Fitting a minibinder to the helical face of a DUF721 protein

This site posed the problem of covering a row of greasy phenylalanine, leucine and isoleucine side chains while satisfying the serines, asparagines and exposed backbone between them. The target was a DUF721 domain-containing protein from an uncultured bacterium, possibly a single domain of it. All structures and outcomes here came from model predictions, and none from experiment.

Target: MNFNLNLKKFSQNSEIIISSLIFSKLKNFLTLKNKPELFPYISSIKNNNWIVFIKTSKPIVNTELKLFYEEIVELIKEAFATFWIEYKEVKVMFK

Starting binder, 84 residues: DEDWEEFFKGFGLSEEDAKAMKEFMEELERAAGKVSPKLKEKFEELKRQLRRAREQGDIRALYETVADLMMLFMQVMEELEAQQ

Backbone model:
């Protein structure tokens, strides 16, 4: 059965898929925190060796997101686990 | 236009990522033809969302739609496995 192999192939080695999964989790998280207005200011999410760079268009949004640092790290790990993405220690940088 | 490789390159994806997304979309299209009409209809809706995101240059809509396509892929493969 090729199901897990095919899905892992697409998710593990594709920057857009990894970024999309993190982006989706972050949107849901901000909605749950009653801060959906922060989401439109998130302009990019990129992963480089499990350092996730979250870029926003306003410094105040960076400050707000940093208050949730540990929860954001955990939601990224949850996204990776859901799609069988193997990862190492995850760190987040807000820019 | 259903050339998914060129479609994703137009969003600025690398050649490697665009080819991976092309293969993903093609495999999902084949599998969606074998599952319930509800899942097939969802795939057509997500394809329309991809096209709209491209037309608008909306990277956030792209991210959201790709994540939804990954979830759909899981659902389609689960249904196909259950048919065995």
């Amino acid at each position: 059965m090729n199901f897990n192999l095919n899905l892992k192939k697409f998710s593990q080695n594709s920057e857009i898929i990894i970024s999309s999964l993190i982006f989706s989790k972050l949107k849901n998280f901000l909605t749950l925190k009653n801060k959906p207005e922060l989401f439109p200011y998130i302009s990019s999410i990129k992963n480089n060796n499990w350092i996730v760079f979250i870029k926003t268009s306003k410094p105040i949004v960076n400050t707000e997101l940093k208050l949730f640092y540990e929860e954001i790290v955990e939601l990224i790990k949850e996204a990776f686990a859901t799609f069988w993405i193997e990862y190492k220690e995850v760190k987040v940088m807000f820019k | 236009d259903e050339d998914w490789e060129e479609f994703f390159k137009g969003f600025g994806l690398s050649e490697e990522d665009a080819k991976a997304m092309k293969e993903f979309m093609e495999e999902l299209e084949r599998a969606a033809g074998k599952v319930s009409p509800k899942l097939k209809e969802k795939f057509e809706e997500l394809k329309r969302q991809l096209r709209r995101a491209r037309e608008q240059g909306d990277i956030r809509a792209l991210y959201e739609t790709v994540a939804d396509l990954m979830m759909l892929f899981m659902q389609v493969m689960e249904e196909l496995e259950a048919q065995q």

The binder faced the target mainly with helices 2 and 4. Each variant was built on the baseline, the best design up to that point. Replacements are always in the binder, and the residues they touch are the target's.

The first variant combined D17H, E23S, F24A and E81V. Asp17 had hydrogen-bonded to the backbone of the target's Glu15, Phe24 had rested on Phe10, and both glutamates had only grazed the target. It was far inferior by the score. No reliable pose emerged, so the blame could not be divided.

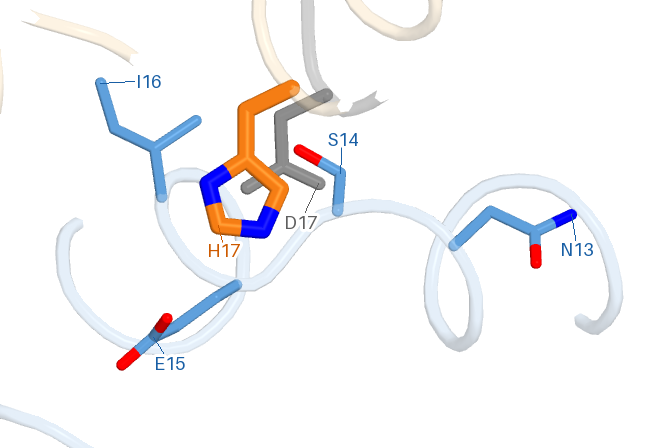
D17H near the target's Asn13, Ser14, Glu15 and Ile16, with the old side chain gray, the new one orange and target residues blue. In every panel, a dashed line is a polar contact in that particular model; some don't hold up in repeat predictions, and the text doesn't count them.

V66I and M74E altered a valine touching Ile17 and Ser20 and a methionine lying against Leu7, Phe83 and Trp84. The pair scored as inferior. Ile66 kept only Ser20, and Glu74 touched Phe3 instead of the old cluster. A carboxylate probably suited that oily patch poorly, though it was not tested alone.

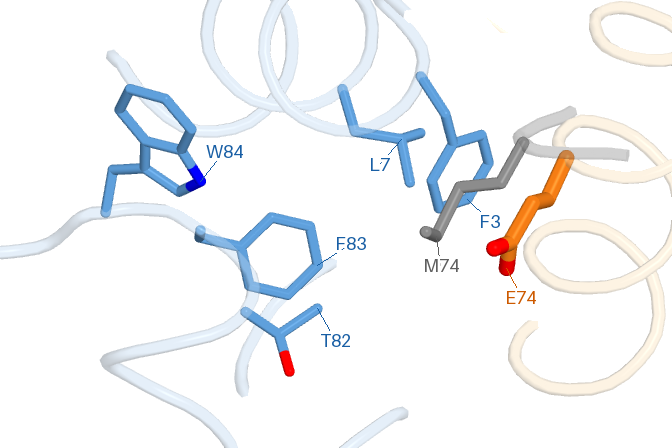
M74E with the target's Phe3, Leu7, Phe83 and Trp84.

E23V replaced a glutamate that brushed Lys9 and Phe10. The score was essentially unchanged. Valine found no lasting partner, suggesting a peripheral position, and the starting design remained the baseline.

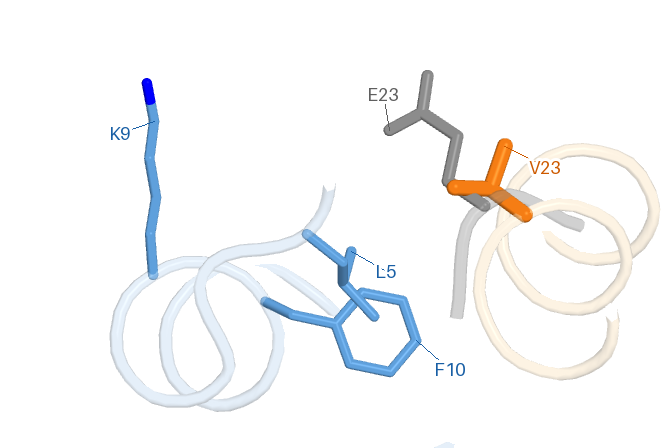
E23V with the target's Leu5, Lys9 and Phe10.

R60Q came with A67Y. Arg60 had lain against Phe23, Phe39 and Pro40, hydrogen-bonding to the backbone of Pro40 and Ile42, while Ala67 had touched Ser20. This variant was superior by the score and became the baseline. Gln60 kept those backbone bonds and added Phe39's, and Tyr67 reached Leu21 and Ser24. An amide matched to exposed backbone, a ring covering more surface, or both could explain the gain.

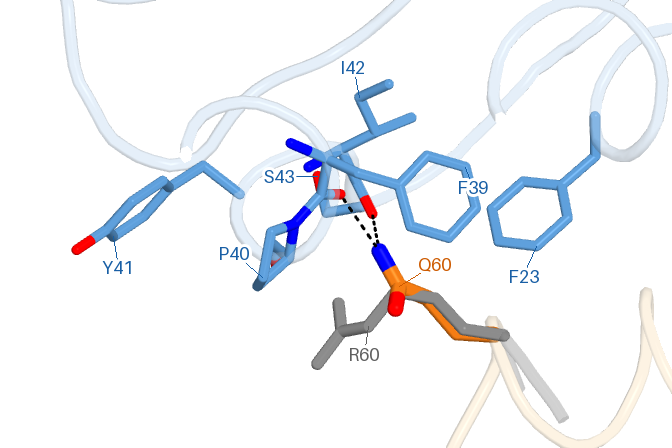
R60Q with the target's Phe23, Phe39, Pro40 and Ile42.

M77S shortened a methionine that by then leaned on Asn6. The result was superior and was carried forward. Ser77 sat against Phe3, while the binder's Asp17 gained hydrogen bonds to Ser14 and the Ile16 backbone, and its Glu27 bonded to Asn6. The smaller side chain may have let the helices settle more closely.

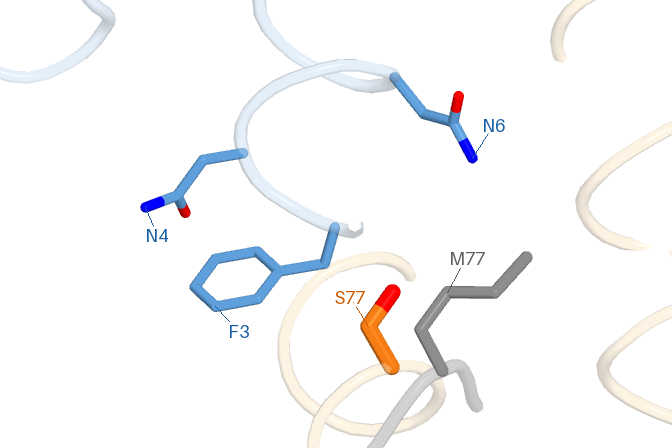
M77S with the target's Phe3, Asn4 and Asn6.

L39R changed a helix 3 leucine with no persistent target contact. By the score it was inferior. Arginine made none either, but the binder's Asp17 lost its new bonds. Disturbed packing within the binder was one possible cause.

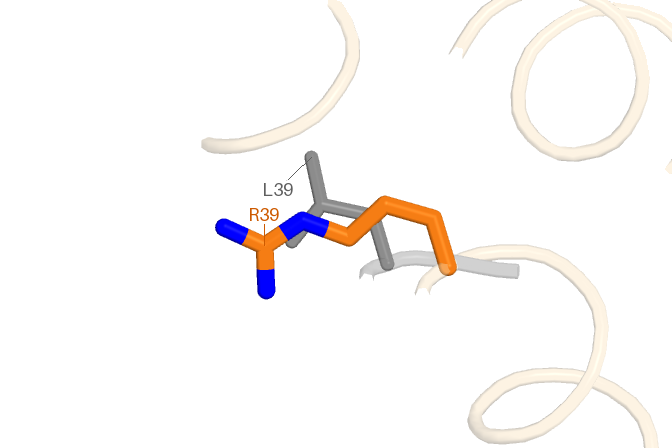
L39R, with no target residue close enough to draw.

K42R, also in helix 3, exchanged a lysine that stood clear of the target. The variant scored level with the baseline. Arginine preserved the charge and likewise stayed off the interface.

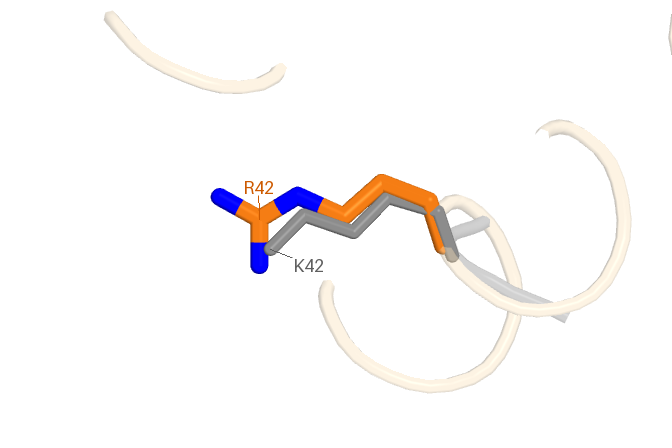
K42R, with no target residue within drawing range.

F24H altered the binder ring resting on Phe10. It proved far inferior. Histidine still touched Phe10 and even hydrogen-bonded to its backbone, but the binder's Asp17 and Glu27 lost hydrogen bonds. A polar ring was probably a poor substitute on this hydrophobic surface.

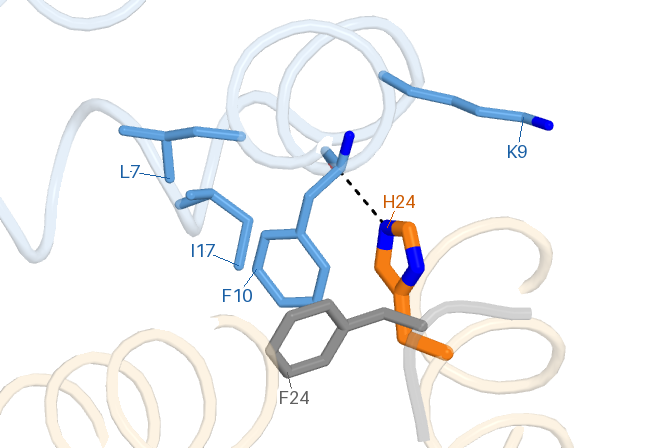
F24H with the target's Leu7, Lys9, Phe10 and Ile17.

F24Y, E27W, M70L and M74T were made together. Phe24 and Glu27 had shared Phe10, with Glu27 also bonding to Asn6. Met70 had covered Ile17, Leu21 and Phe83, and Met74 had covered Phe3 and Leu7. The score placed the set as inferior. Tyr24 retained Phe10, but Trp27 had no stable partner, Leu70 lost Ile17, and Thr74 scarcely reached Leu7. Thinner packing or the missing Asn6 bond could have been responsible.

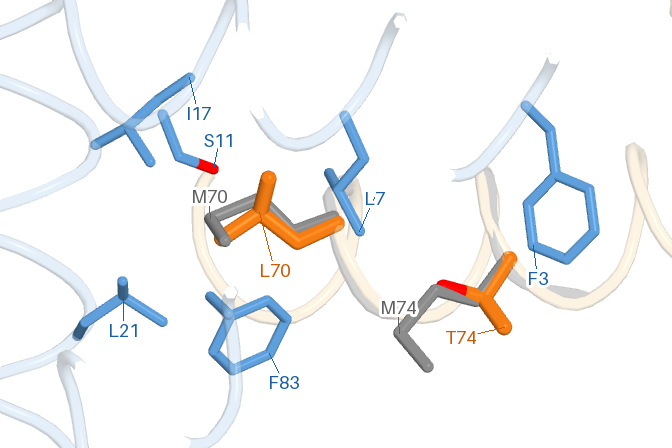
M70L and M74T with the target's Phe3, Leu7, Ile17, Leu21 and Phe83.

G33A and Y67A changed a glycine away from the interface and the tyrosine on Leu21 and Ser24. This design was far inferior by the score. Ala33 remained uninvolved, and Ala67 fell back to Ser20. Losing the ring's coverage seemed the likelier cause, although an effect of Ala33 on the fold was not excluded.

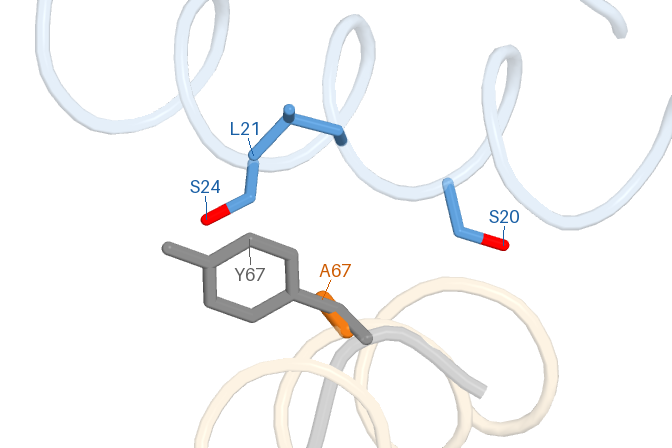
Y67A with the target's Ser20, Leu21 and Ser24.

L13Q and D17E involved a loop leucine on Ile16 and the aspartate bonded to Ser14 and the backbone of Glu15 and Ile16. An inferior score followed. Gln13 now bonded to that backbone, while Glu17 merely touched Ser14. The glutamine may have competed for the same partners, with no net benefit.

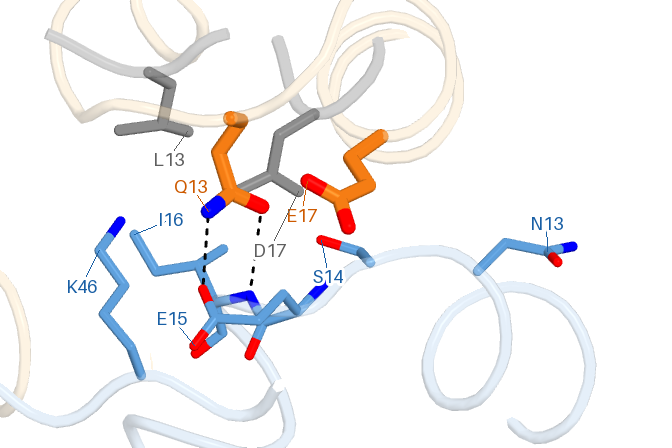
L13Q and D17E with the target's Ser14, Glu15 and Ile16.

Another variant carried L13F, M21Q, E27R and Q60N. Leu13 had touched Ile16, Met21 had spanned Ile16 and Ile17, Glu27 had bonded to Asn6, and Gln60 to the Phe39 and Ile42 backbone. It came out far inferior. Phe13 and Arg27 kept similar contacts, but Gln21 lost Ile17 while bonding to Ser14, and Asn60 lost its backbone bonds. Asparagine was plausibly too short, though no replacement was isolated.

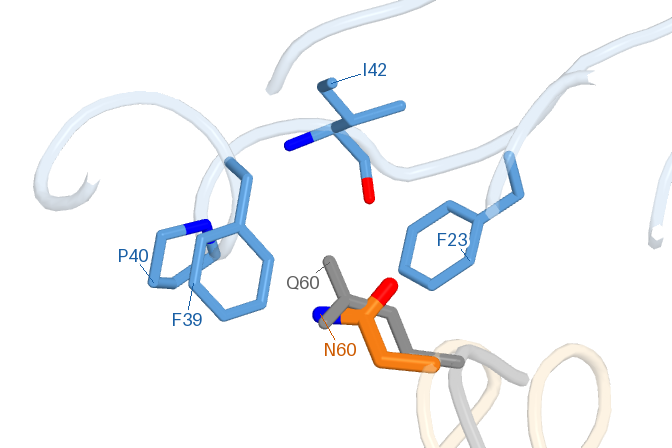
Q60N with the target's Phe23, Phe39, Pro40 and Ile42.

E64G removed a side chain that lay on Phe23 and formed a salt bridge with Lys27. The variant was inferior by the score. Glycine hardly reached Phe23 and could not pair with the lysine, and it may also have loosened helix 4.

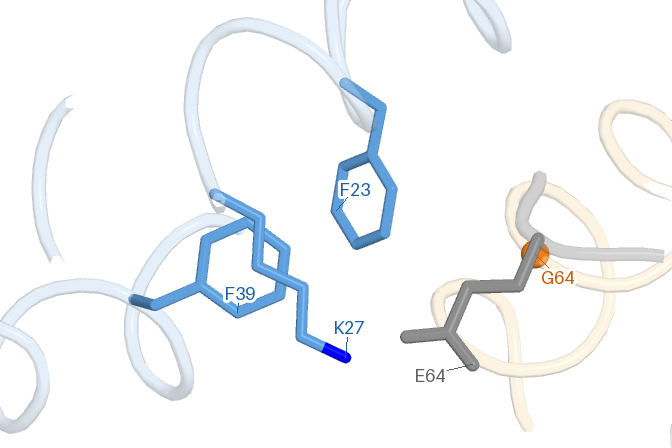
E64G with the target's Phe23, Lys27 and Phe39.

M21L swapped the methionine across Ile16 and Ile17 for another hydrophobic residue. The score judged it far inferior. Leucine held only Ile16, and the binder's Tyr63 lost its backbone hydrogen bond to Ser20. Methionine's longer, unbranched chain apparently fitted where leucine could not.

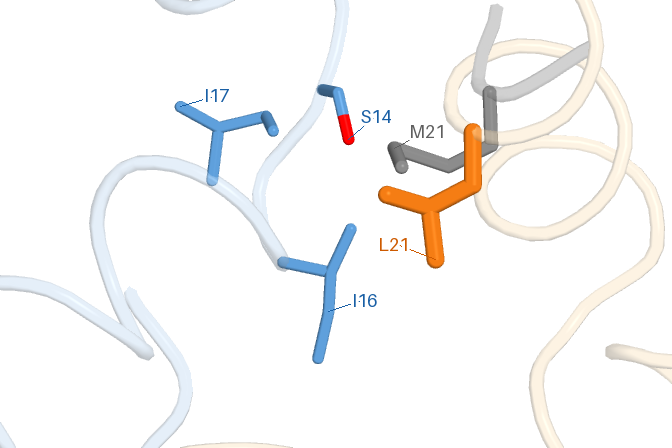
M21L with the target's Ser14, Ile16 and Ile17.

D17H, M21E, Y63F and E64A changed the residues bonded around Ser14, spanning Ile16 and Ile17, bonded to the Ile45 backbone, and paired with Lys27, respectively. Together they were far inferior. No trustworthy pose was obtained, leaving the cause open, though a charge against the isoleucines was a reasonable suspect.

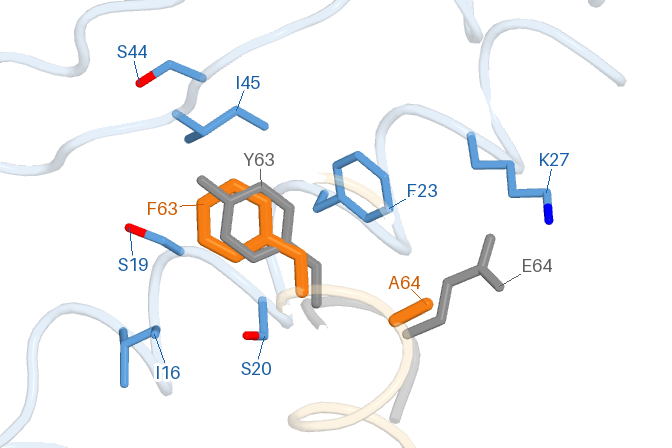
Y63F and E64A with the target's Ile16, Ser20, Phe23, Lys27 and Ile45.

E16R, D17E, A20I and Q56E came as a group. Glu16 and Gln56 had lacked regular partners, while Asp17 had bonded around Ser14 and Ala20 had touched it. The variant was superior by the score and became the baseline. Arg16 grazed Asn13, Glu17 kept the aspartate's hydrogen bonds, Ile20 lay on Ser14, and Glu56 stayed clear. Fuller coverage near Ser14 may have helped, but credit could not be assigned. Glutamate at 17 could evidently hold these bonds with the binder's Leu13 in place.

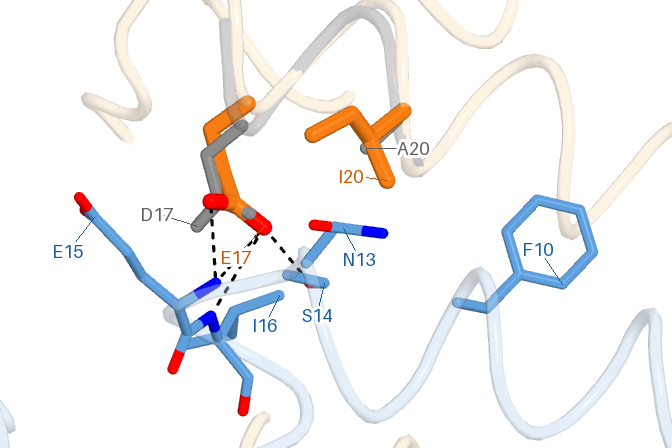
D17E and A20I with the target's Asn13, Ser14, Glu15 and Ile16.

A31G and M70T trimmed an alanine on Phe3 and a methionine touching Leu7, Ser11, Ile17 and Phe83. The score hardly moved, and the baseline stayed. Gly31 lost Phe3 and Thr70 kept Leu7 and Phe83, while small gains elsewhere perhaps compensated.

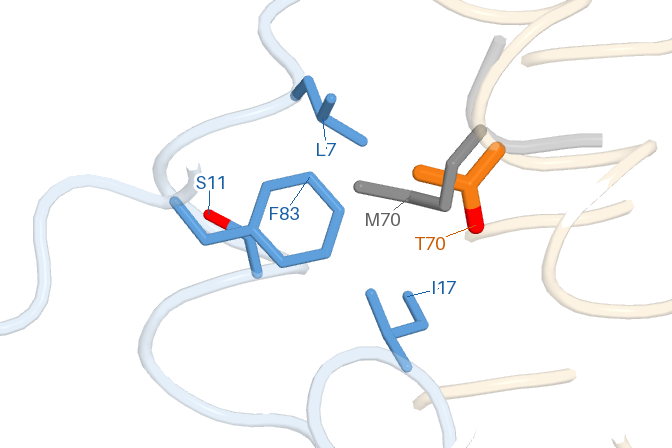
M70T with the target's Leu7, Ser11, Ile17 and Phe83.

E26D shortened a glutamate that had no consistent target contact. It was neither superior nor inferior, and was not kept. Aspartate carried the same charge and also stayed off the target.

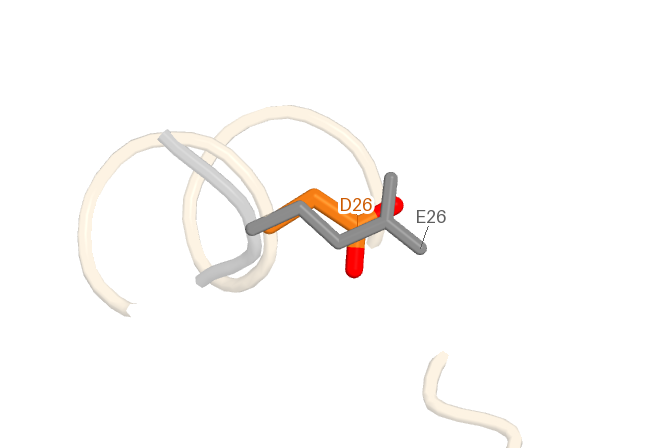
E26D, with no target residue near enough to show.

The best design thus carried E16R, D17E, A20I, Q56E, R60Q, A67Y and M77S. It was far superior to the start by the score, with a confidently predicted interface.

Final binder: DEDWEEFFKGFGLSEREAKIMKEFMEELERAAGKVSPKLKEKFEELKRQLRRAREEGDIQALYETVYDLMMLFMQVSEELEAQQ

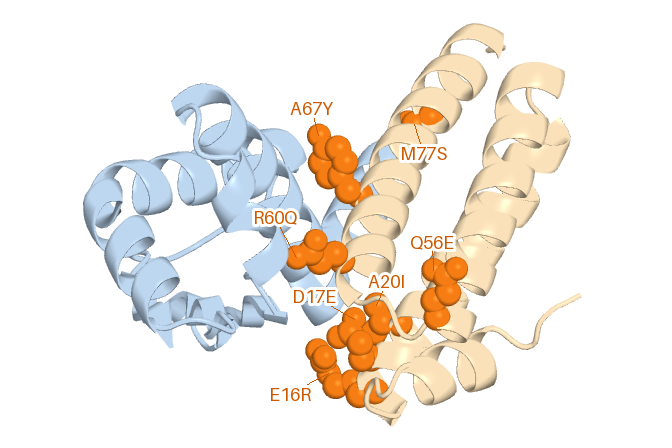
The final complex, with the target pale blue, the binder pale orange and side chains that differ from the start as orange spheres.

The predictions favored a hydrophobic center with well-placed polar edges. Single replacements supported the binder's Met21 across Ile16 and Ile17, Phe24 on Phe10, Glu64 beside Lys27, and a small serine at 77 near Phe3. With less direct evidence, they favored an acid at 17 by Ser14, glutamine at 60 reaching the Phe39 and Ile42 backbone, tyrosine at 67 over Leu21, and methionine at 74 against Leu7 and Phe83. The binder's Glu27 and Tyr63 supplied further hydrogen bonds, while its positions 23, 26, 42 and 70 tolerated some change. The models argued against polar or charged groups at 21, 24 and 74, leucine at 21, glycine at 64, and arginine at 39, even though that position lay off the interface.